User: The target is an AsnC/Lrp ligand binding domain-containing transcription regulator from Pseudomonadota, possibly just one domain: MAFVEVRLSDTRESALRDFNEAARGIPEIEECHLIAGGFDYLLKVRTPGISSYRRVLAESISSLPYVASTSTYVAMEAVKELGP

The starting nanobody is: DVQLQESGGGSVQAGGSLTLSCTASGLTSSDYKLGWYRQAPGKERELIATINSDGYAWYKDSVQGRFIITRDNTGDNTKSTVTLQMNRLKPEDTAVYYCNTLNTRTREHTWGQGTRVTVSS

Predicted complex (target, then binder):
């Protein structure tokens, strides 16, 4: 599991709408939150392993509209989560 | 500095096709997203297709299935050509089309001068 900070090159309402729509179509993105802070979106991404994650990052996440840069934080352990 | 040279465009009847081409030179690495924006009169400029350094593309819904973006990089990564094949053109596709590069390391954009496309019914 990884958390991804996303910075967009354009944050006009129409750009956010395009990003949101595209992000909803990516099954590996479990959560996508618009952030008030130093970056624009925080994604929670789940893949079977690191190889799958790198492919999803390159293929799906980095190709999202208006994405300028990403920063990834790999979860080493889930210390507390909402259960089933 | 990144320099963009655009070609293509012009007038076509609805249902027709056009190909836009843009050569970006002066690139410092392979880490550029390339893309096409368009601006119709009285509208804001919108991103319609983008292609990342690995060759994966995104399309705005209004052009999905009709437009195809492709890129070809030189071996030393100082030059890239991005092409937009526009098929089944509609009058609402009439706009000035701008080639764009985004340096993903610096987040800097470079813009083409714009290429007019007119689609008549």
């Amino acid at each position: 599991m990884a958390f991804v900070e996303v910075r967009l090159s354009d944050t006009r309402e129409s750009a956010l709408r395009d990003f949101n729509e595209a992000a909803r179509g990516i099954p590996e993105i479990e959560e996508c939150h618009l952030i008030a802070g130093g970056f624009d979106y925080l994604l929670k991404v789940r893949t079977p392993g690191i190889s799958s994650y790198r492919r999803v990052l390159a293929e799906s996440i980095s190709s999202l509209p208006y994405v300028a840069s990403t920063s990834t934080y790999v979860a080493m352990e889930a210390v507390k989560e909402l259960g089933p | 500095d990144v320099q963009l040279q655009e070609s293509g465009g012009g007038s076509v009847q609805a249902g027709g096709s056009l190909t836009l081409s843009c050569t970006a030179s002066g690139l410092t690495s392979s880490d550029y997203k390339l893309g096409w924006y368009r601006q119709a009169p009285g509208k804001e400029r919108e991103l319609i297709a983008t292609i990342n350094s690995d060759g994966y593309a995104w399309y705005k819904d209004s052009v999905q299935g009709r437009f195809i973006i492709t890129r070809d990089n030189t071996g030393d990564n100082t030059k890239s050509t991005v092409t937009l094949q526009m098929n089944r053109l509609k009058p609402e596709d009439t706009a000035v089309y701008y080639c764009n590069t985004l340096n993903t390391r610096t987040r800097e954009h470079t813009w083409g001068q714009g290429t007019r496309v007119t689609v008549s019914s």

Where do they meet?

Expert: All structures and binding outcomes here come from computation, not measurement. Numbering is sequential along each chain. The binder's CDR1 and CDR2 face target residues 58 to 67, a helix running into a loop. CDR3 lies against target R7, S9 and A68, while the framework reaches target R12, D18, P65 and Y66.

User: Binder K33 hydrogen-bonds to the backbone of target S62, L64 and V67, and binder Y56 rests on target A58 and E59. What would you expect from K33Y+Y56T?

Expert: Probably far weaker binding, with no reliable pose. Tyrosine cannot reproduce lysine's three-way bonding, though Y56T may also contribute.

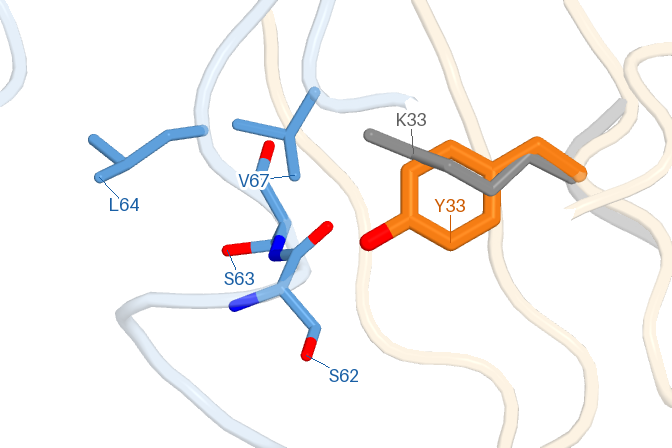
K33Y overlaid on the earlier pose near target S62, L64 and V67, with the old side chain gray, the new orange and target residues blue. Throughout, dashed lines are the polar contacts of just the one model drawn; only those that persist from model to model count as bonds in the text.

User: Binder N52 bonds to target A58's backbone. Which direction does binding move with K33R+N52Q?

Expert: Sharply downward in the prediction, without a convincing pose. Arginine keeps the charge, but its broad tip may not fit where lysine's does. N52Q's share is unknown.

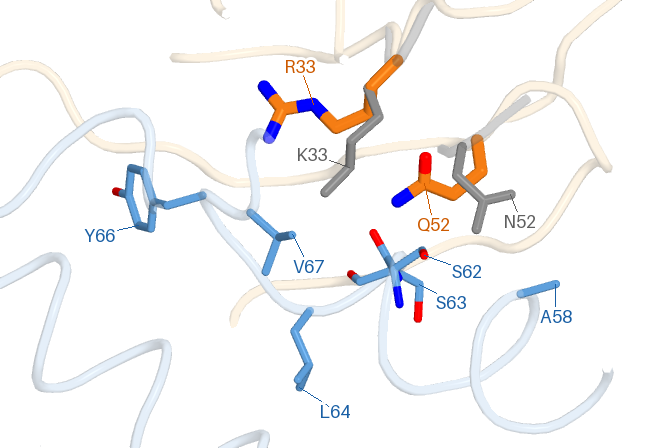
K33R+N52Q overlaid on the earlier pose near target A58, S62, L64 and V67.

User: Binder L102 packs against target S9 and A68, and T104 grazes target A68 and S69. Suppose L102F+T104I is introduced?

Expert: Binding would likely weaken greatly, and no dependable pose emerges. The added bulk may crowd the target's strand.

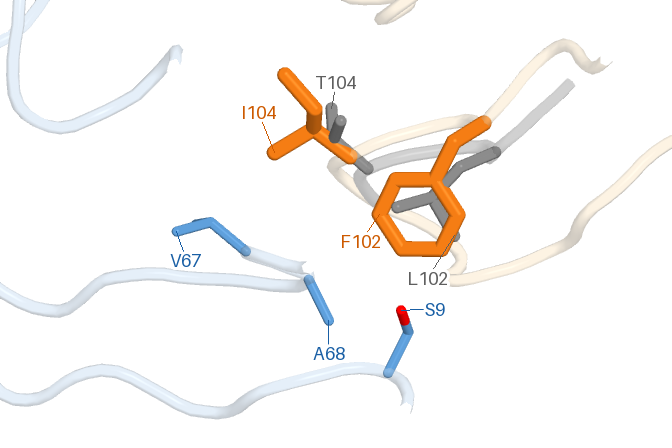
L102F+T104I beside target S9, V67 and A68.

User: Binder R107 leans on target A68, close to the like-charged target R7. What should Y56H+R107Y do, also replacing the ring on target A58 and E59?

Expert: Probably weaken binding severely, leaving the pose uncertain. Removing a possible repulsion seems not to compensate for losing these side chains.

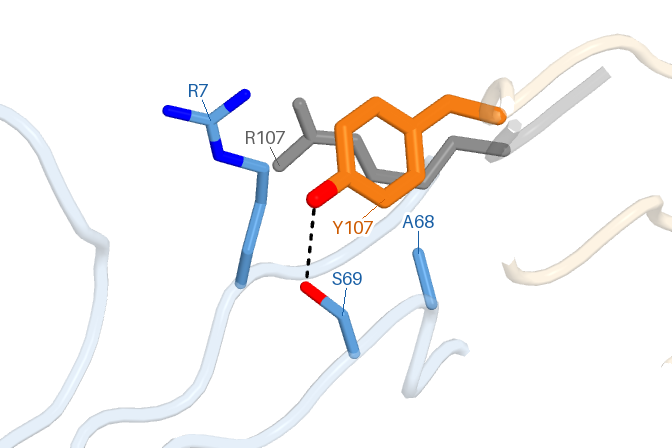
R107Y beside target R7, A68 and S69.

User: Binder D54 only brushes target A58, whose backbone N52 bonds. Which way does N52D+D54S go?

Expert: Downward, by prediction. D52 merely skims target A58, S62 and S63, and S54 has no lasting contact. Aspartate cannot donate asparagine's hydrogen bond, which may explain the loss.

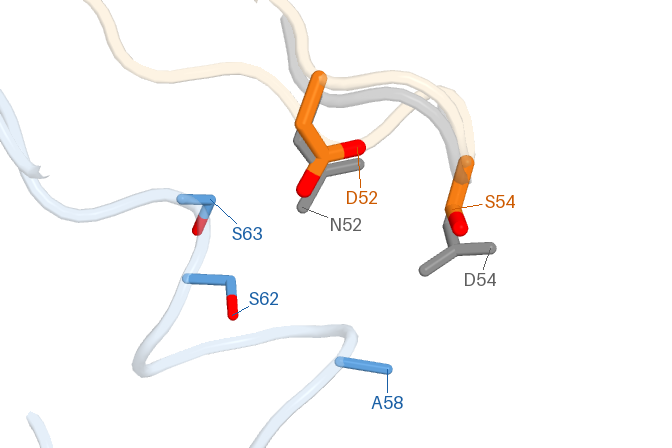
N52D+D54S beside target A58, S62 and S63.

User: Binder A57 grazes target S63. Suppose we make Y56H+A57I, again changing the ring on target A58 and E59?

Expert: Binding would probably weaken. H56 only brushes target E59 and S63, I57 holds no contact, and N52 loses its bond, although binder E44 gains packing on target R12. The smaller ring may cover the helix less well.

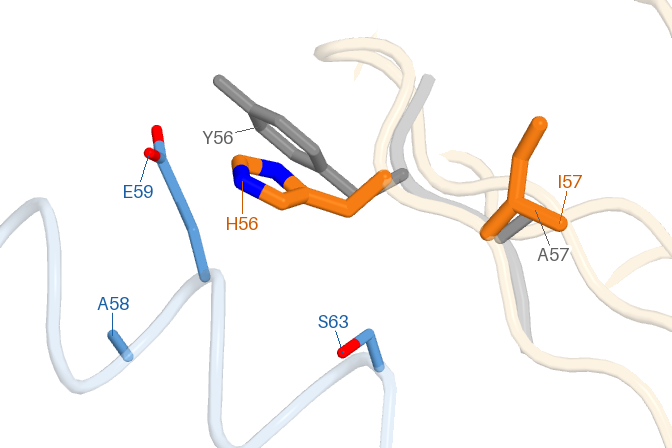
Y56H+A57I beside target A58, E59 and S63.

User: Binder T50 scarcely reaches target S63, as with D54 and target A58. What do you expect of T50N+D54L?

Expert: Probably stronger binding, making this mutant the best design so far. N50 bonds to target S63's backbone, and L54 packs against target A58. Binder K33 adds packing on target S63, while Y56 trades target A58 for a hydrogen bond to E59. Asparagine's longer reach and the removal of an acid near target E59 could both help.

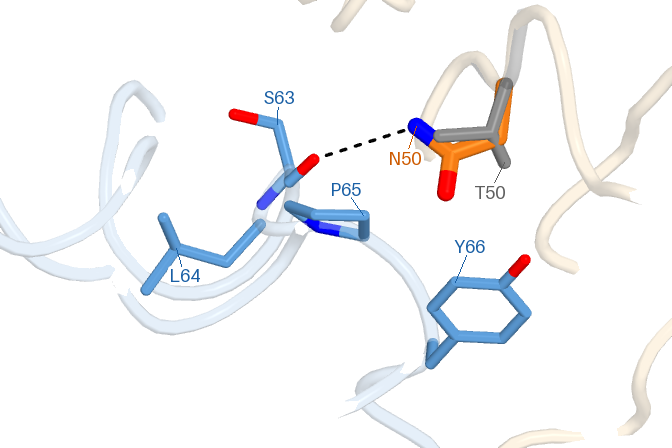
T50N beside target S63, L64, P65 and Y66.

User: In that design, N50 bonds to target S63 and binder W58 lies on target P65. Where does N50L+W58F take binding?

Expert: Predicted binding falls steeply, with no trustworthy pose. Leucine cannot make the bond, and phenylalanine offers proline a smaller face; either could be responsible.

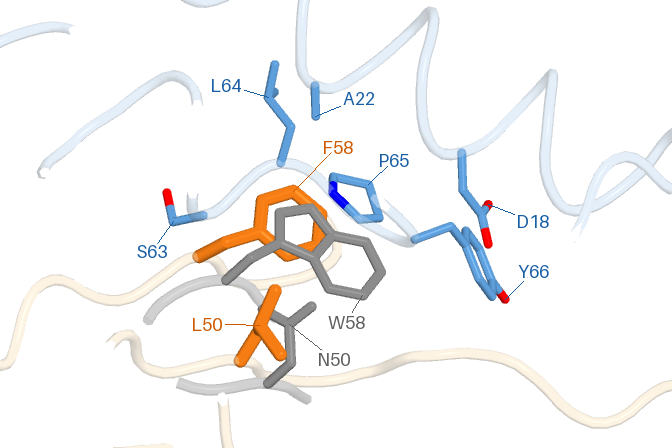
N50L+W58F near target S63, P65 and Y66.

User: Binder R107 now packs against target R7, A68 and S69. Suppose it changes along with the ring on target P65, in W58N+R107W?

Expert: Binding would likely be much weaker, and the pose is unresolved. Asparagine gives up the aromatic surface, while rigid tryptophan may fit poorly along the strand.

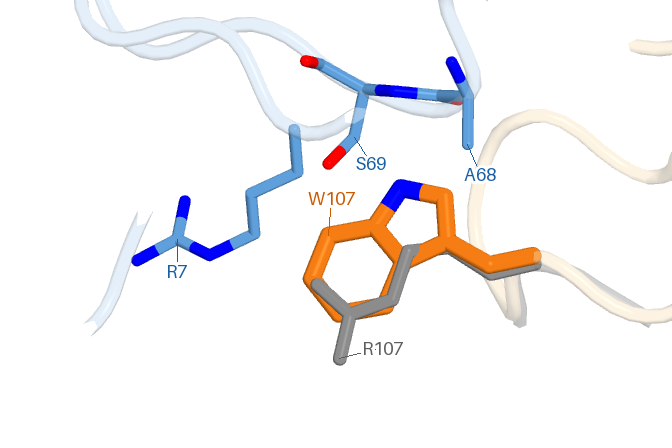
R107W overlaid on the earlier pose near target R7, A68 and S69.

User: What would L54T+R107Y do, given L54's packing on target A58 and those R107 contacts?

Expert: Probably weaken binding greatly. T54 hardly reaches target A58. Y107 leaves target R7 but still packs on A68 and S69 and bonds to S69, and binder N52 gains packing on target S63. These contacts do not explain so large a drop.

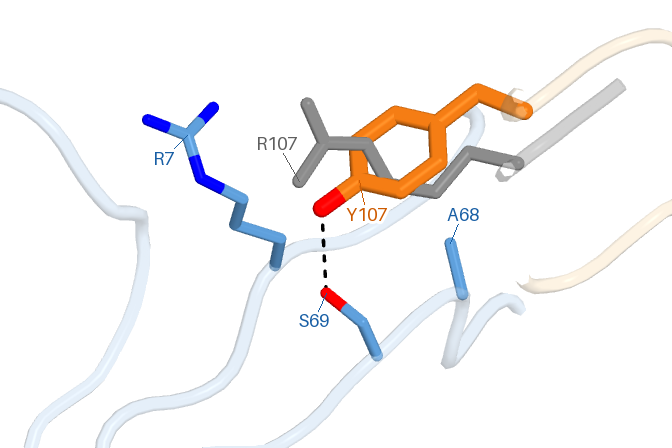
R107Y beside target R7, A68 and S69.

User: Binder N52 still bonds to target A58, and A57 grazes target S63. Which direction with N52T+A57R?

Expert: Upward in the prediction, so this becomes the best design so far. T52 packs against target S62 and S63, while R57 only grazes S63. Binder K33 loses its packing on target S63, and binder E44 and H109 lose bonds to target S14 and S9. Compact threonine may suit the helix end, but the contacts leave the gain largely unexplained.

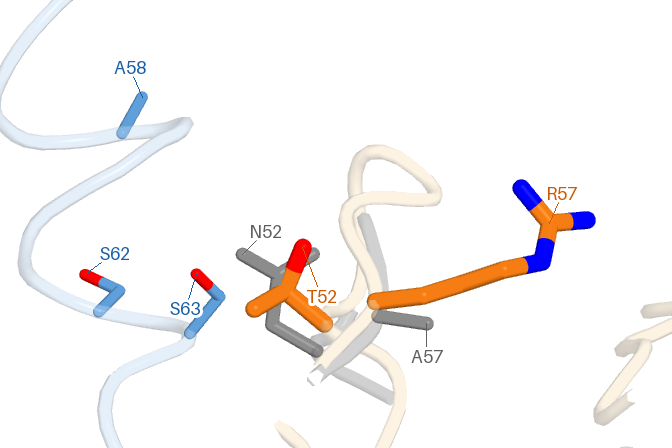
N52T+A57R beside target A58, S62 and S63.

User: Binder W58 now touches target D18 and P65, and K33 retains its three bonds. Suppose K33W+W58R goes in?

Expert: Binding would probably fall drastically, with no credible pose. Two well-placed side chains go at once, and tryptophan seems too bulky for lysine's niche.

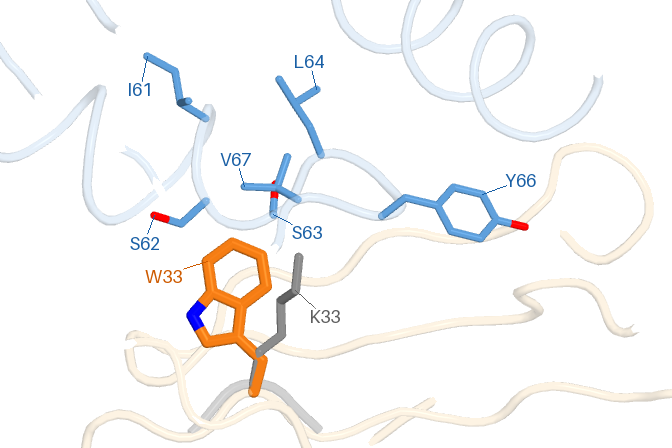
K33W overlaid on the earlier pose near target S62, L64 and V67.

User: Binder T104 skims target A68 and S69, and R107 packs on both. What do you expect from T104V+R107H?

Expert: Probably weaker binding. V104 has no stable contact, and H107 keeps only target S69. Histidine may lack the necessary reach.

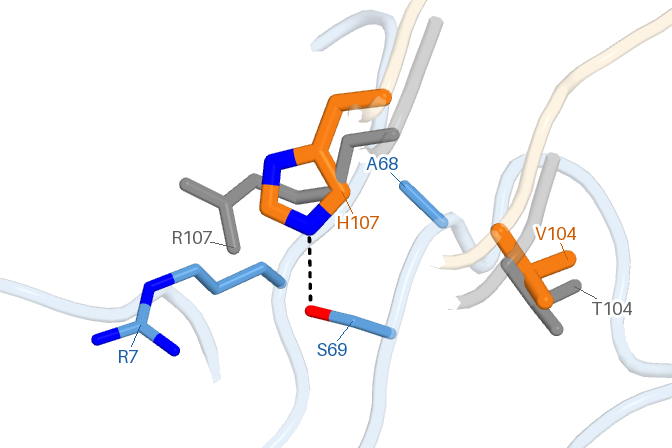
T104V+R107H beside target R7, A68 and S69.

User: Binder K33 and N50 both bond to the target's backbone across S62 to V67. Which way with K33V+N50D?

Expert: Far downward, as modelled, with no settled pose. Neither new side chain donates hydrogen bonds, probably leaving the target's carbonyls without partners.

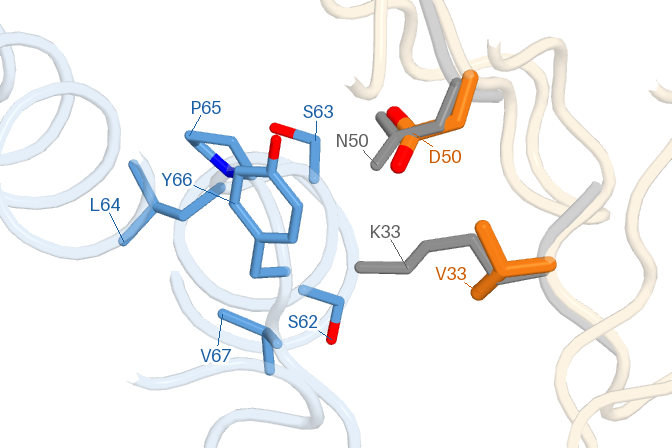
K33V+N50D overlaid on the earlier pose near target S62, S63, L64 and V67.

User: Binder L54 currently has no consistent contact. Suppose K33E+L54A changes it and the backbone-bonding lysine?

Expert: Binding would likely weaken greatly, and no firm pose appears. Charge reversal is the likelier cause, since carbonyl oxygens disfavor a nearby acid.

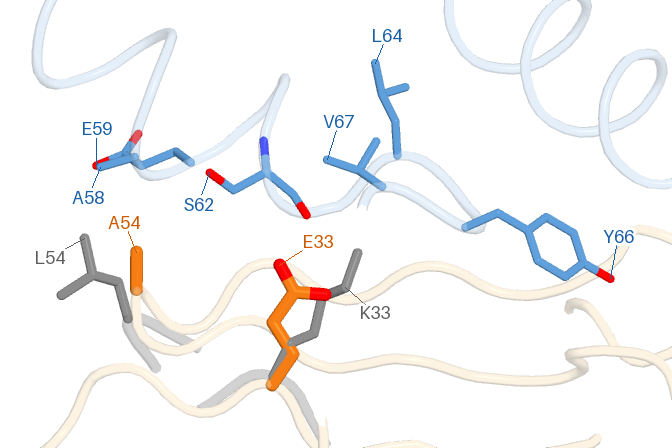
K33E+L54A overlaid on the earlier pose near target A58, S62, L64 and V67.

User: Binder Y56 rests on target E59. What should K33W+Y56R do, replacing that same lysine too?

Expert: Probably weaken binding severely, again without a reliable pose. Arginine could in principle pair with target E59, but apparently cannot offset losing K33's bonds.

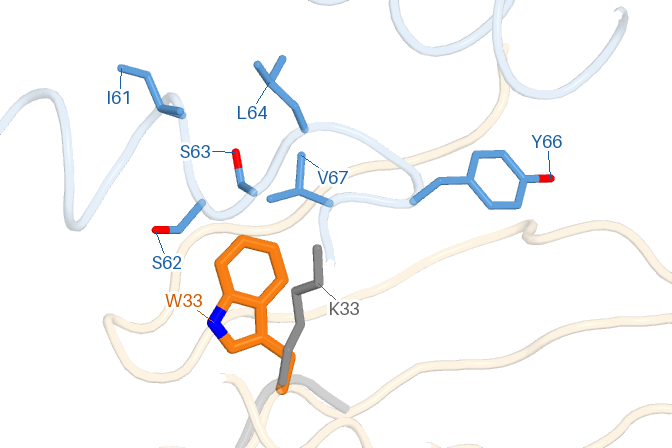
K33W overlaid on the earlier pose near target S62, L64 and V67.

User: Binder L102 now packs on target A68, and T104 grazes target A68 and S69. Where does L102V+T104G move binding?

Expert: Upward, by prediction, and this mutant becomes the best design so far. V102 packs against target S9, and G104's backbone bonds to target S69. Binder R107 trades packing on target A68 and S69 for a bond to L8's backbone. Binder Y37 regains target Y66 and E44 regains target S14, while W58 leaves target D18. Smaller residues may let CDR3 settle closer, though neither substitution is tested alone.

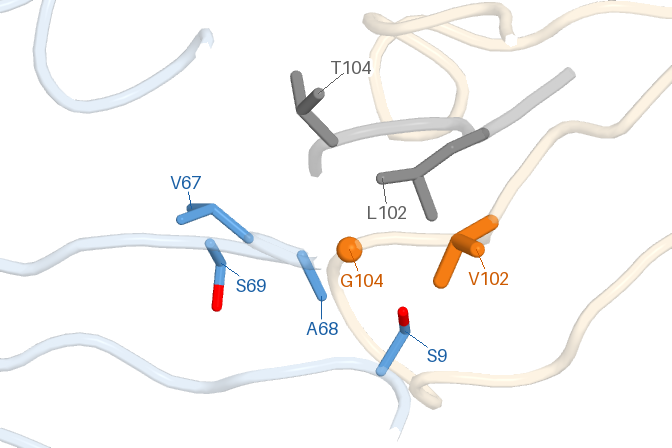
L102V+T104G beside target S9, A68 and S69.

User: Binder S30 has no regular contact, while Y32 packs against and bonds to target E59. Suppose S30N+Y32K is introduced?

Expert: Probably little change in binding, so it is not kept. Neither new residue holds a contact, suggesting that Y32's grip is dispensable.

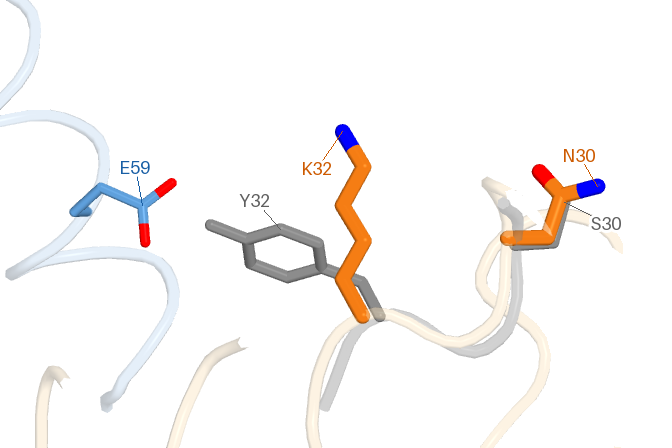
S30N+Y32K near target E59.

User: Which design is best overall?

Expert: The one carrying T50N+N52T+D54L+A57R+L102V+T104G, predicted to bind far better than the start, with a confidently modelled interface: DVQLQESGGGSVQAGGSLTLSCTASGLTSSDYKLGWYRQAPGKERELIANITSLGYRWYKDSVQGRFIITRDNTGDNTKSTVTLQMNRLKPEDTAVYYCNTVNGRTREHTWGQGTRVTVSS

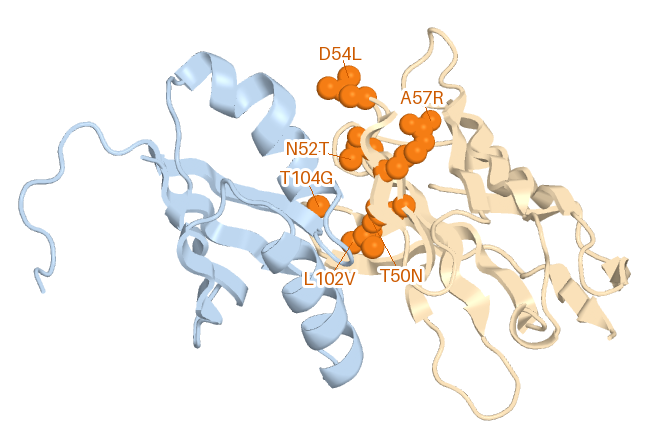
The final complex, target pale blue and binder pale orange, with changed side chains as orange spheres.

User: What does this target want from a binder?

Expert: The predictions favor hydrogen-bond donors facing its backbone: binder K33 for target S62, L64 and V67, and N50 for target S63. They favor compact T52 against target S62 and S63, L54 and Y56 against target E59, and aromatic W58 on target P65.

In CDR3, they favor small residues at 102 and 104 and a long arginine at 107. Despite neighboring target R7, binder R107 ends up bonding to the backbone of target L8 and G38 and forming a salt bridge with target D40.

The framework contacts are never varied. Binder Y37 and L47 cover target Y66, while binder E44 and K60 form salt bridges with target R12 and D18.

The predictions argue against replacing K33, W58 or R107, enlarging 102 and 104, or putting acids at 33, 50 or 52. Every mutant carries two substitutions, however, so these individual preferences remain inferences.